Mutating a helical minibinder against an AMP-dependent ligase domain

The target was an AMP-dependent ligase C-terminal domain-containing protein from Alphaproteobacteria: MPEYDIEIRDEDGAVLNEREIGRIYVRGASVMTEYFGDPDTTAAVLSESGWLDTGDMGYMGEGALYVIGRAKDMIIINGRNHWPQDIEWAVEQLAGVRSGDVAALSLPGPDHLEIATVLVQCRLRESHERQAFVEQIKKQILSVTGVQCRIELVQPRSLPRTSSGKLSRSKARQQFLAGSLIALAY

The starting binder had 68 residues and three helices: MKREEYRKLYKKIKRIVRRMGVRFGIEHYAWLVYIRLVDKFPKMSEEELEKEIERLVKLLLEFNKKNR

Computed backbone of the complex, before any changes:
């Protein structure tokens, strides 16, 4: 017998169809052992119905699960989902922008609605050069993705990485909100 | 917390940013301060809030003078 059930759910908890992107839930007798290896932690995250919210987004295709990314990293604007990787890639196509220079995040706007915010490591020092770069970035993102974003420049080598060397969006968000990662003026 | 309280916070921040002599980029500085306070301000007195806003604005101004 299969030991796992997988459901992809929308924001209302409804189960989605094949190839529809949503939140990944898993259920099965071995979920507690495999996911955490810690019964107390596992019990704290399991729902009362035995479903584990993995915190990941994905879809089912021909019986296989495809994990797209962390749900908390997904940028949702006006009910539409935007993957930070798509926004970051758009910026990385600009001359002088390297892989890992860019972190796309969701941050609170002045009315407490979330806004797409893009942190970009920047070596330019002159205000007018920074202003021009920000406008170039906005134009590029809009052209490629259709998303209007707030752009914040940060110092070179300031975006945090995981032990594997990949950009850590969650740490970048935390540090930016805490003030240990500081935006450059332009 | 209602959206109106967040808007009031943002307007207060803008007012203080202006008072501290910022003439260009007021909205940008205000938002940078706002995002650092949005989760904290409900637990702060009005006096604590205004002092922290001033501290953050000063920090950002000094940081950007050094990194021109």
């Amino acid at each position: 017998m299969p030991e796992y059930d997988i459901e992809i759910r929308d924001e209302d908890g409804a189960v989605l169809n094949e190839r529809e992107i949503g939140r990944i839930y898993v259920r099965g007798a071995s979920v507690m052992t495999e996911y955490f290896g810690d019964p107390d932690t596992t019990a704290a995250v399991l729902s009362e119905s035995g479903w584990l919210d993995t915190g990941d987004m994905g879809y089912m295709g021909e019986g296989a699960l495809y994990v797209i990314g962390r749900a908390k990293d997904m940028i949702i604007i006006n009910g539409r989902n935007h993957w930070p990787q798509d926004i970051e890639w758009a910026v990385e196509q600009l001359a002088g922008v390297r892989s890992g220079d860019v972190a796309a995040l969701s941050l609170p706007g002045p009315d407490h609605l979330e806004i797409a915010t893009v942190l970009v490591q920047c070596r330019l020092r002159e205000s007018h050069e920074r202003q021009a770069f920000v406008e170039q970035i906005k134009k590029q993102i809009l052209s490629v993705t259709g998303v209007q974003c707030r752009i914040e420049l940060v110092q070179p080598r300031s975006l945090p990485r995981t032990s594997s060397g990949k950009l850590s969006r969650s740490k970048a968000r935390q540090q930016f909100l805490a003030g240990s990662l500081i935006a450059l003026a332009y | 917390m209602k959206r109106e309280e967040y808007r009031k916070l943002y307007k207060k921040i803008k007012r203080i940013v202006r008072r501290m002599g910022v003439r260009f980029g007021i909205e940008h500085y205000a938002w940078l301060v706002y995002i650092r306070l949005v989760d904290k301000f409900p637990k702060m007195s009005e006096e604590e809030l205004e002092k922290e806003i001033e501290r953050l604005v000063k920090l950002l101004l000094e940081f950007n003078k050094k990194n021109r």

The site comprised the target's L107–I115 strands and loop, strand residues R150 and E152, helical F176 and L177, and the tail running to Y186. The binder's second helix lay across it, flanked by the first at the loop and the third at the tail. All structures and outcomes here were computed, and none was confirmed by experiment. Each design was compared with its parent, the best design so far.

The first design was W31Y/V38Y. Binder W31 had packed against target L107, P110, I115, R150, E152 and F176 and hydrogen-bonded to the P108 backbone, while V38 only grazed P108 and H112. Predicted affinity increased, and this design became the parent. Y31 kept the backbone bond with a smaller footprint, Y38 packed on target P108 and H112 and hydrogen-bonded to H112, and binder R3 gained a salt bridge to target D111. The longer side chain at 38 probably filled space that valine could not reach.

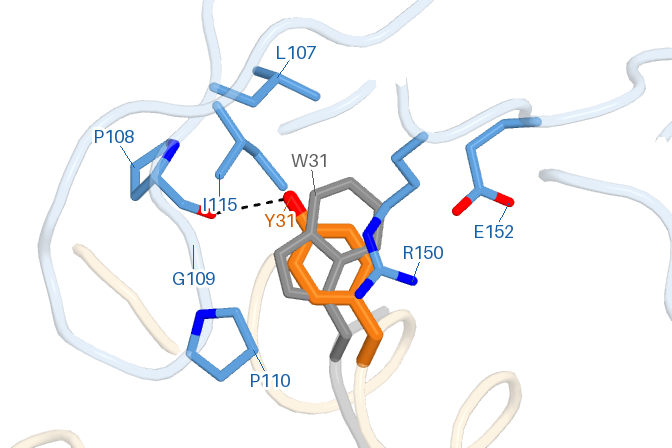
W31Y near target P108, P110, I115 and R150, with the old side chain gray, the new one orange and target residues blue. Each close-up shows one of several predicted models, with close polar atoms joined by dashes; the text goes by what most predictions agree on, which may be fewer bonds.

Y10V/Y31D replaced two tyrosines that packed on target P110, Y31 also touching P108, I115 and R150. The modelled interface deteriorated sharply, and the binder could not be placed reliably. Losing both rings probably uncovered the proline, while aspartate brought charge to a largely nonpolar patch.

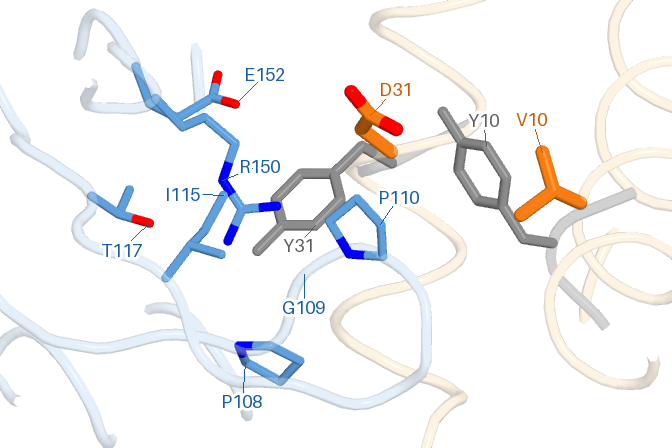
Y10V and Y31D near target P108, P110, I115 and R150.

Y29W/R36M altered the second helix, where Y29 brushed target A185 and R36 rested on G179. Predicted binding was greatly reduced, with no dependable binding mode. Such light contacts do not explain so large a loss.

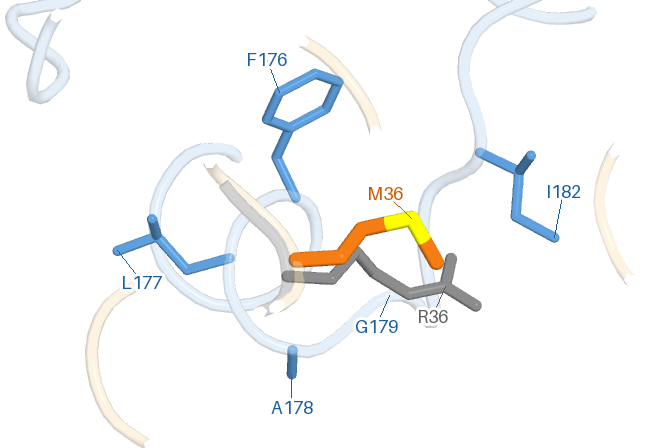
R36M, laid onto the parent's pose, near target F176, L177 and G179.

In Y34K/F63L, binder Y34 had covered target G109 and P110 and hydrogen-bonded to the G109 backbone, and F63 had packed on Q155, I182 and L184. The design badly underperformed in silico, leaving its placement uncertain. Flexible lysine and smaller leucine may both be poor substitutes for a flat ring.

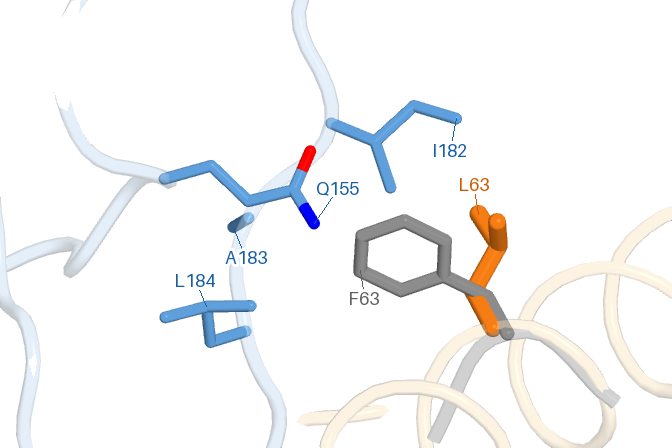
F63L, laid onto the parent's pose, near target Q155, I182 and L184.

L32Y/I35K changed a leucine touching target A183 and an isoleucine set against L107, P108, F176 and L177. Predicted affinity decreased steeply, and no convincing complex emerged. Burying lysine's charge in that hydrophobic patch is a plausible cause, although the bulkier Y32 may have contributed.

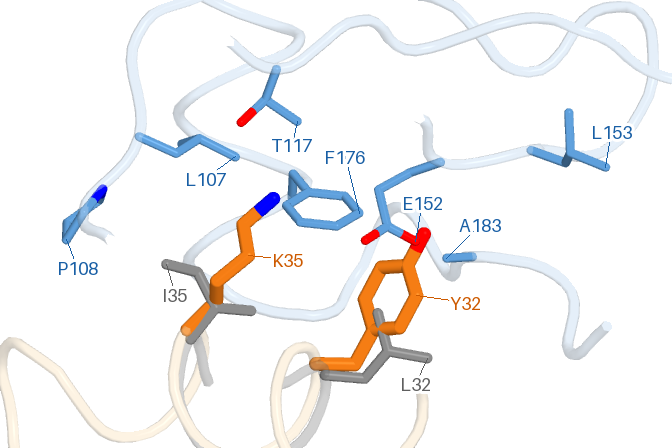
L32Y and I35K, laid onto the parent's pose, near target L107, P108, F176 and A183.

R3Y/Y31E replaced the arginine paired with target D111 and the tyrosine bonded to the P108 backbone. Predicted binding was much reduced, and the model found no trustworthy arrangement. Tyrosine cannot form the salt bridge, and glutamate at 31 may be repelled by target E152.

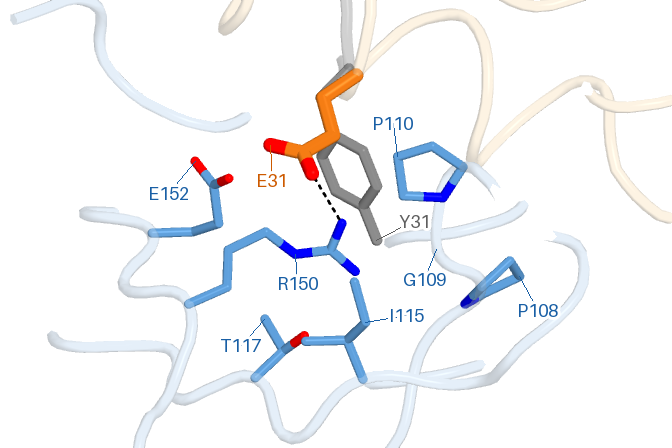
Y31E near target P108, P110, R150 and E152.

Y31W/Y38F restored the original tryptophan at target P108 and removed the hydroxyl from Y38, which hydrogen-bonded to target H112. The modelled interface deteriorated markedly. W31 regained its broad contacts and F38 still packed on P108 and H112, but the bond to H112 vanished, as did binder R3's salt bridge and binder I35's contact with P108. A broader footprint at 31 apparently could not make up for these losses.

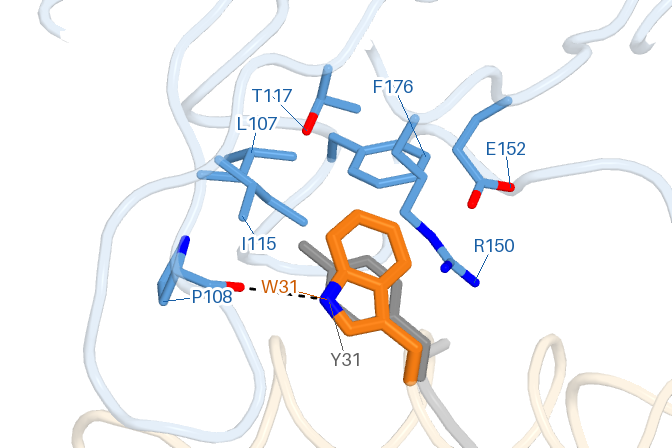
Y31W near target L107, P108, I115, R150 and F176.

R7Q/Y10I changed the first helix, where R7 leaned on target D111 and Y10 on P110. Predicted affinity decreased. Neither new residue kept a lasting contact, and binder R3 lost its packing on target H112 and L113, although binder M1 gained a backbone bond to H112. The helix's hold on the loop had probably loosened.

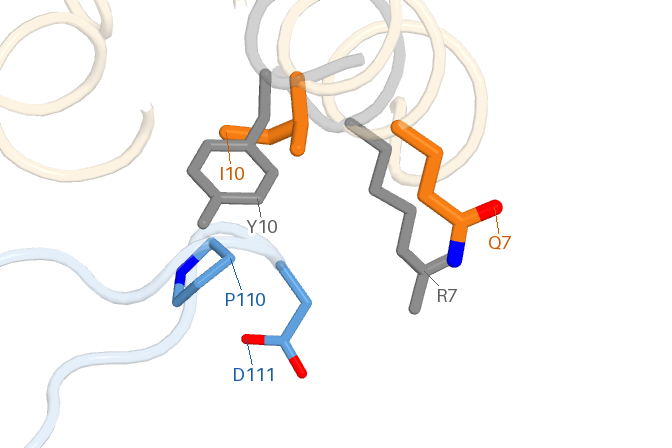
R7Q and Y10I near target P110 and D111.

Next came H28F/N64Q. Binder H28 had hydrogen-bonded to target E152 and touched Y186, while N64 lay against A185. This design underperformed heavily in silico and had no reliable placement. Phenylalanine could have left E152 without a partner, or glutamine could have been too long to fit beside the tail.

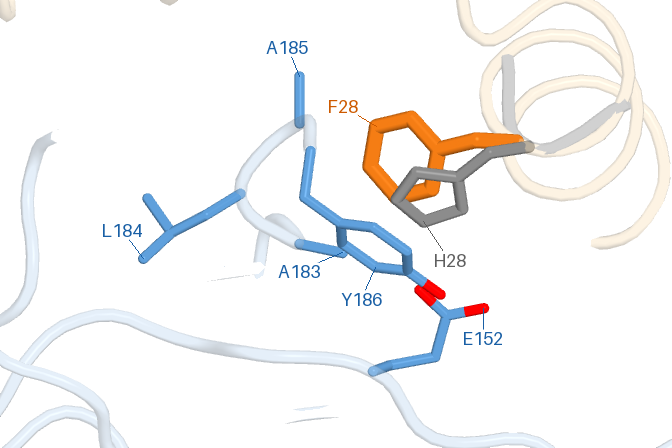
H28F, laid onto the parent's pose, near target E152, A185 and Y186.

Y34L/I35E replaced the ring over target G109 and P110 and the isoleucine against L107, P108, F176 and L177. Predicted binding was strongly reduced. The binder shifted to a different pose, where L34 made no stable contact and E35 formed a salt bridge with target R19. The original hydrophobic patch was presumably a poor home for a carboxylate.

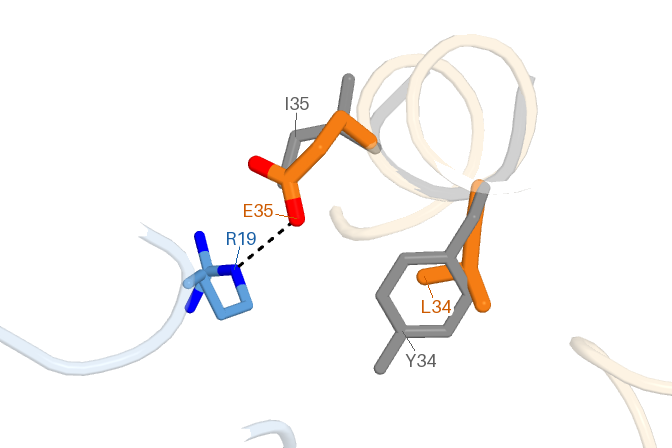
Y34L and I35E with target R19, the parent binder laid onto the new pose.

K2P/N64V changed a lysine that scarcely reached target H112 and the asparagine beside A185. Predicted affinity decreased greatly, and the complex could not be modelled with confidence. Valine lacks asparagine's amide and suits helices poorly, but an effect of the proline cannot be excluded.

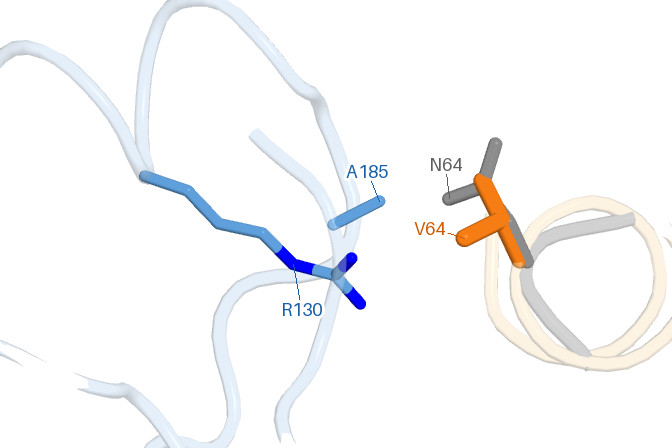
N64V, laid onto the parent's pose, near target R130 and A185.

In R7V/L32Q, the old residues had packed on target D111 and A183, respectively. The modelled interface improved, making this the new parent. V7 still touched D111, and Q32 hydrogen-bonded to target E152. Binder H28 gave up its own bond to E152 and settled against A183, while binder Y34 gained a bond to the target's H112 backbone. Glutamine's amide may be a better-placed partner for the carboxylate, though the two mutations were not separated.

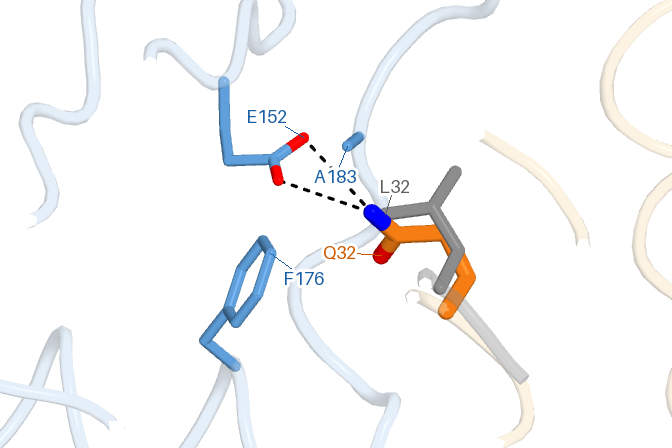
L32Q near target E152, F176 and A183.

H28Y/F63R replaced the histidine now lying on target A183 and A185 and the phenylalanine on I182 and L184. Predicted binding was severely reduced, with no credible pose. Arginine is probably ill suited to those aliphatic side chains, and the role of Y28 remained unclear.

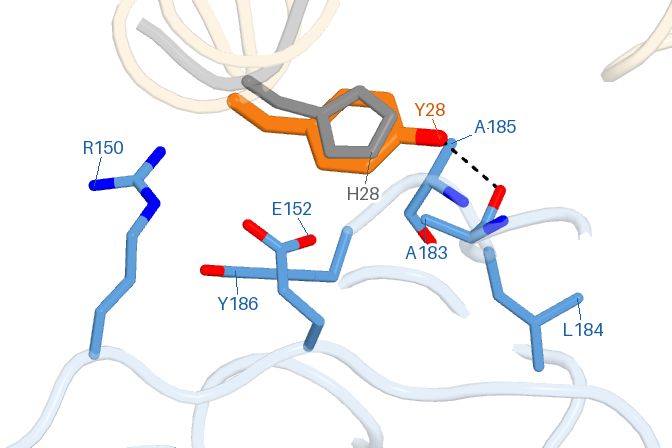
H28Y near target E152, A183, A185 and Y186.

K2E/H28F changed a lysine with no persistent target contact and the same histidine on A183 and A185. The design outperformed its parent in silico and replaced it. E2 stayed clear of the target, whereas F28 packed along target A183, L184 and A185, a nonpolar stretch that suits a phenyl ring. H28F had fared badly alongside N64Q, so either that companion was responsible or binder Q32 had since freed position 28 from serving target E152.

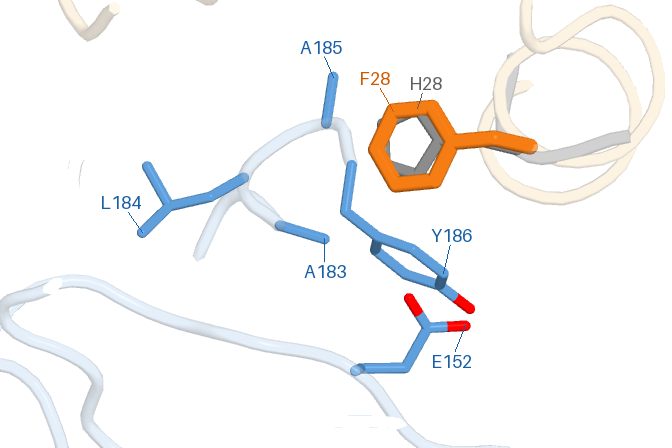
H28F near target A183, L184 and A185.

R3T/F63R altered the arginine bridging to target D111 and the ring on I182 and L184. Predicted affinity decreased substantially. T3 only skimmed the loop, and R63 hydrogen-bonded to the target's G179 backbone instead of packing. Binder N64 and N67 also lost their bonds to target A185 and R130. The new bond seemingly could not offset weaker anchoring on both flanks.

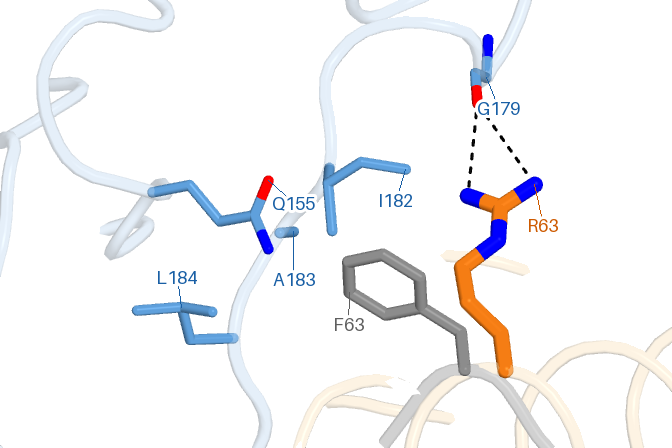
F63R near target G179, I182 and L184.

Y31Q/N64V replaced Y31, which packed on target G109, P110 and R150 and bonded to the P108 backbone, and N64, which now touched L184 and bonded to the A185 backbone. The modelled interface deteriorated drastically, leaving no well-supported pose. Glutamine offers no ring for packing and valine no side-chain hydrogen bond, so either could be responsible.

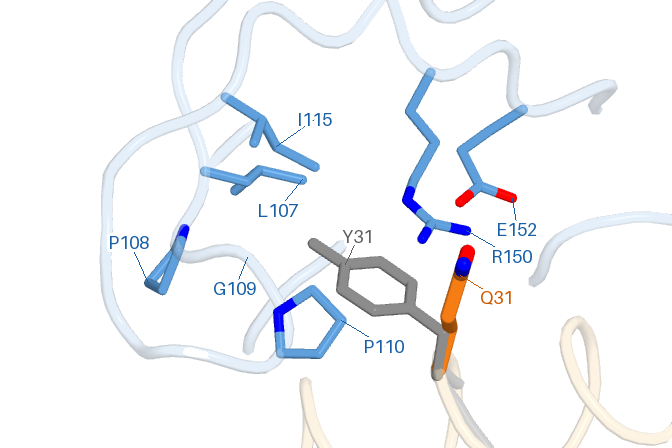
Y31Q, laid onto the parent's pose, near target P108, G109, P110 and R150.

The best design carried K2E/R7V/H28F/W31Y/L32Q/V38Y. Its interface was modelled confidently, and it far outperformed the starting binder in silico.

Its sequence was: MEREEYVKLYKKIKRIVRRMGVRFGIEFYAYQVYIRLYDKFPKMSEEELEKEIERLVKLLLEFNKKNR

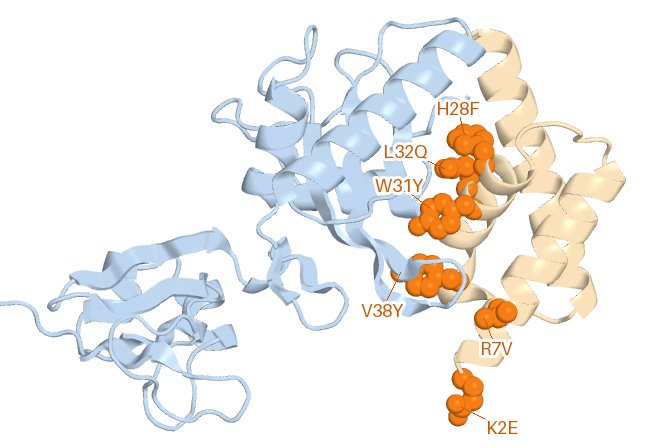
The final complex, with the target pale blue, the binder pale orange and side chains that differ from the start as orange spheres.

Because mutations came in pairs, the preferences at individual positions are inferences. The predictions favor tyrosines at binder positions 10, 31, 34 and 38 around the target's P108–H112 segment, where rings cover proline and glycine and the tyrosines of the second helix can also hydrogen-bond. They favor hydrophobic I35 against target F176 and L177, and phenylalanines at binder 28 and 63 along the target's I182–A185 tail. Polar residues are favored where they have partners: binder R3 with target D111, Q32 with E152, and N64 with the A185 backbone.

The predictions disfavor charge at binder positions 31, 34, 35 and 63, smaller nonaromatic replacements for the tyrosines, and swapping out R3 or N64. In these models, the target rewards close packing backed by well-placed hydrogen bonds, and a new polar contact is unlikely to repay the loss of a hydrophobic anchor.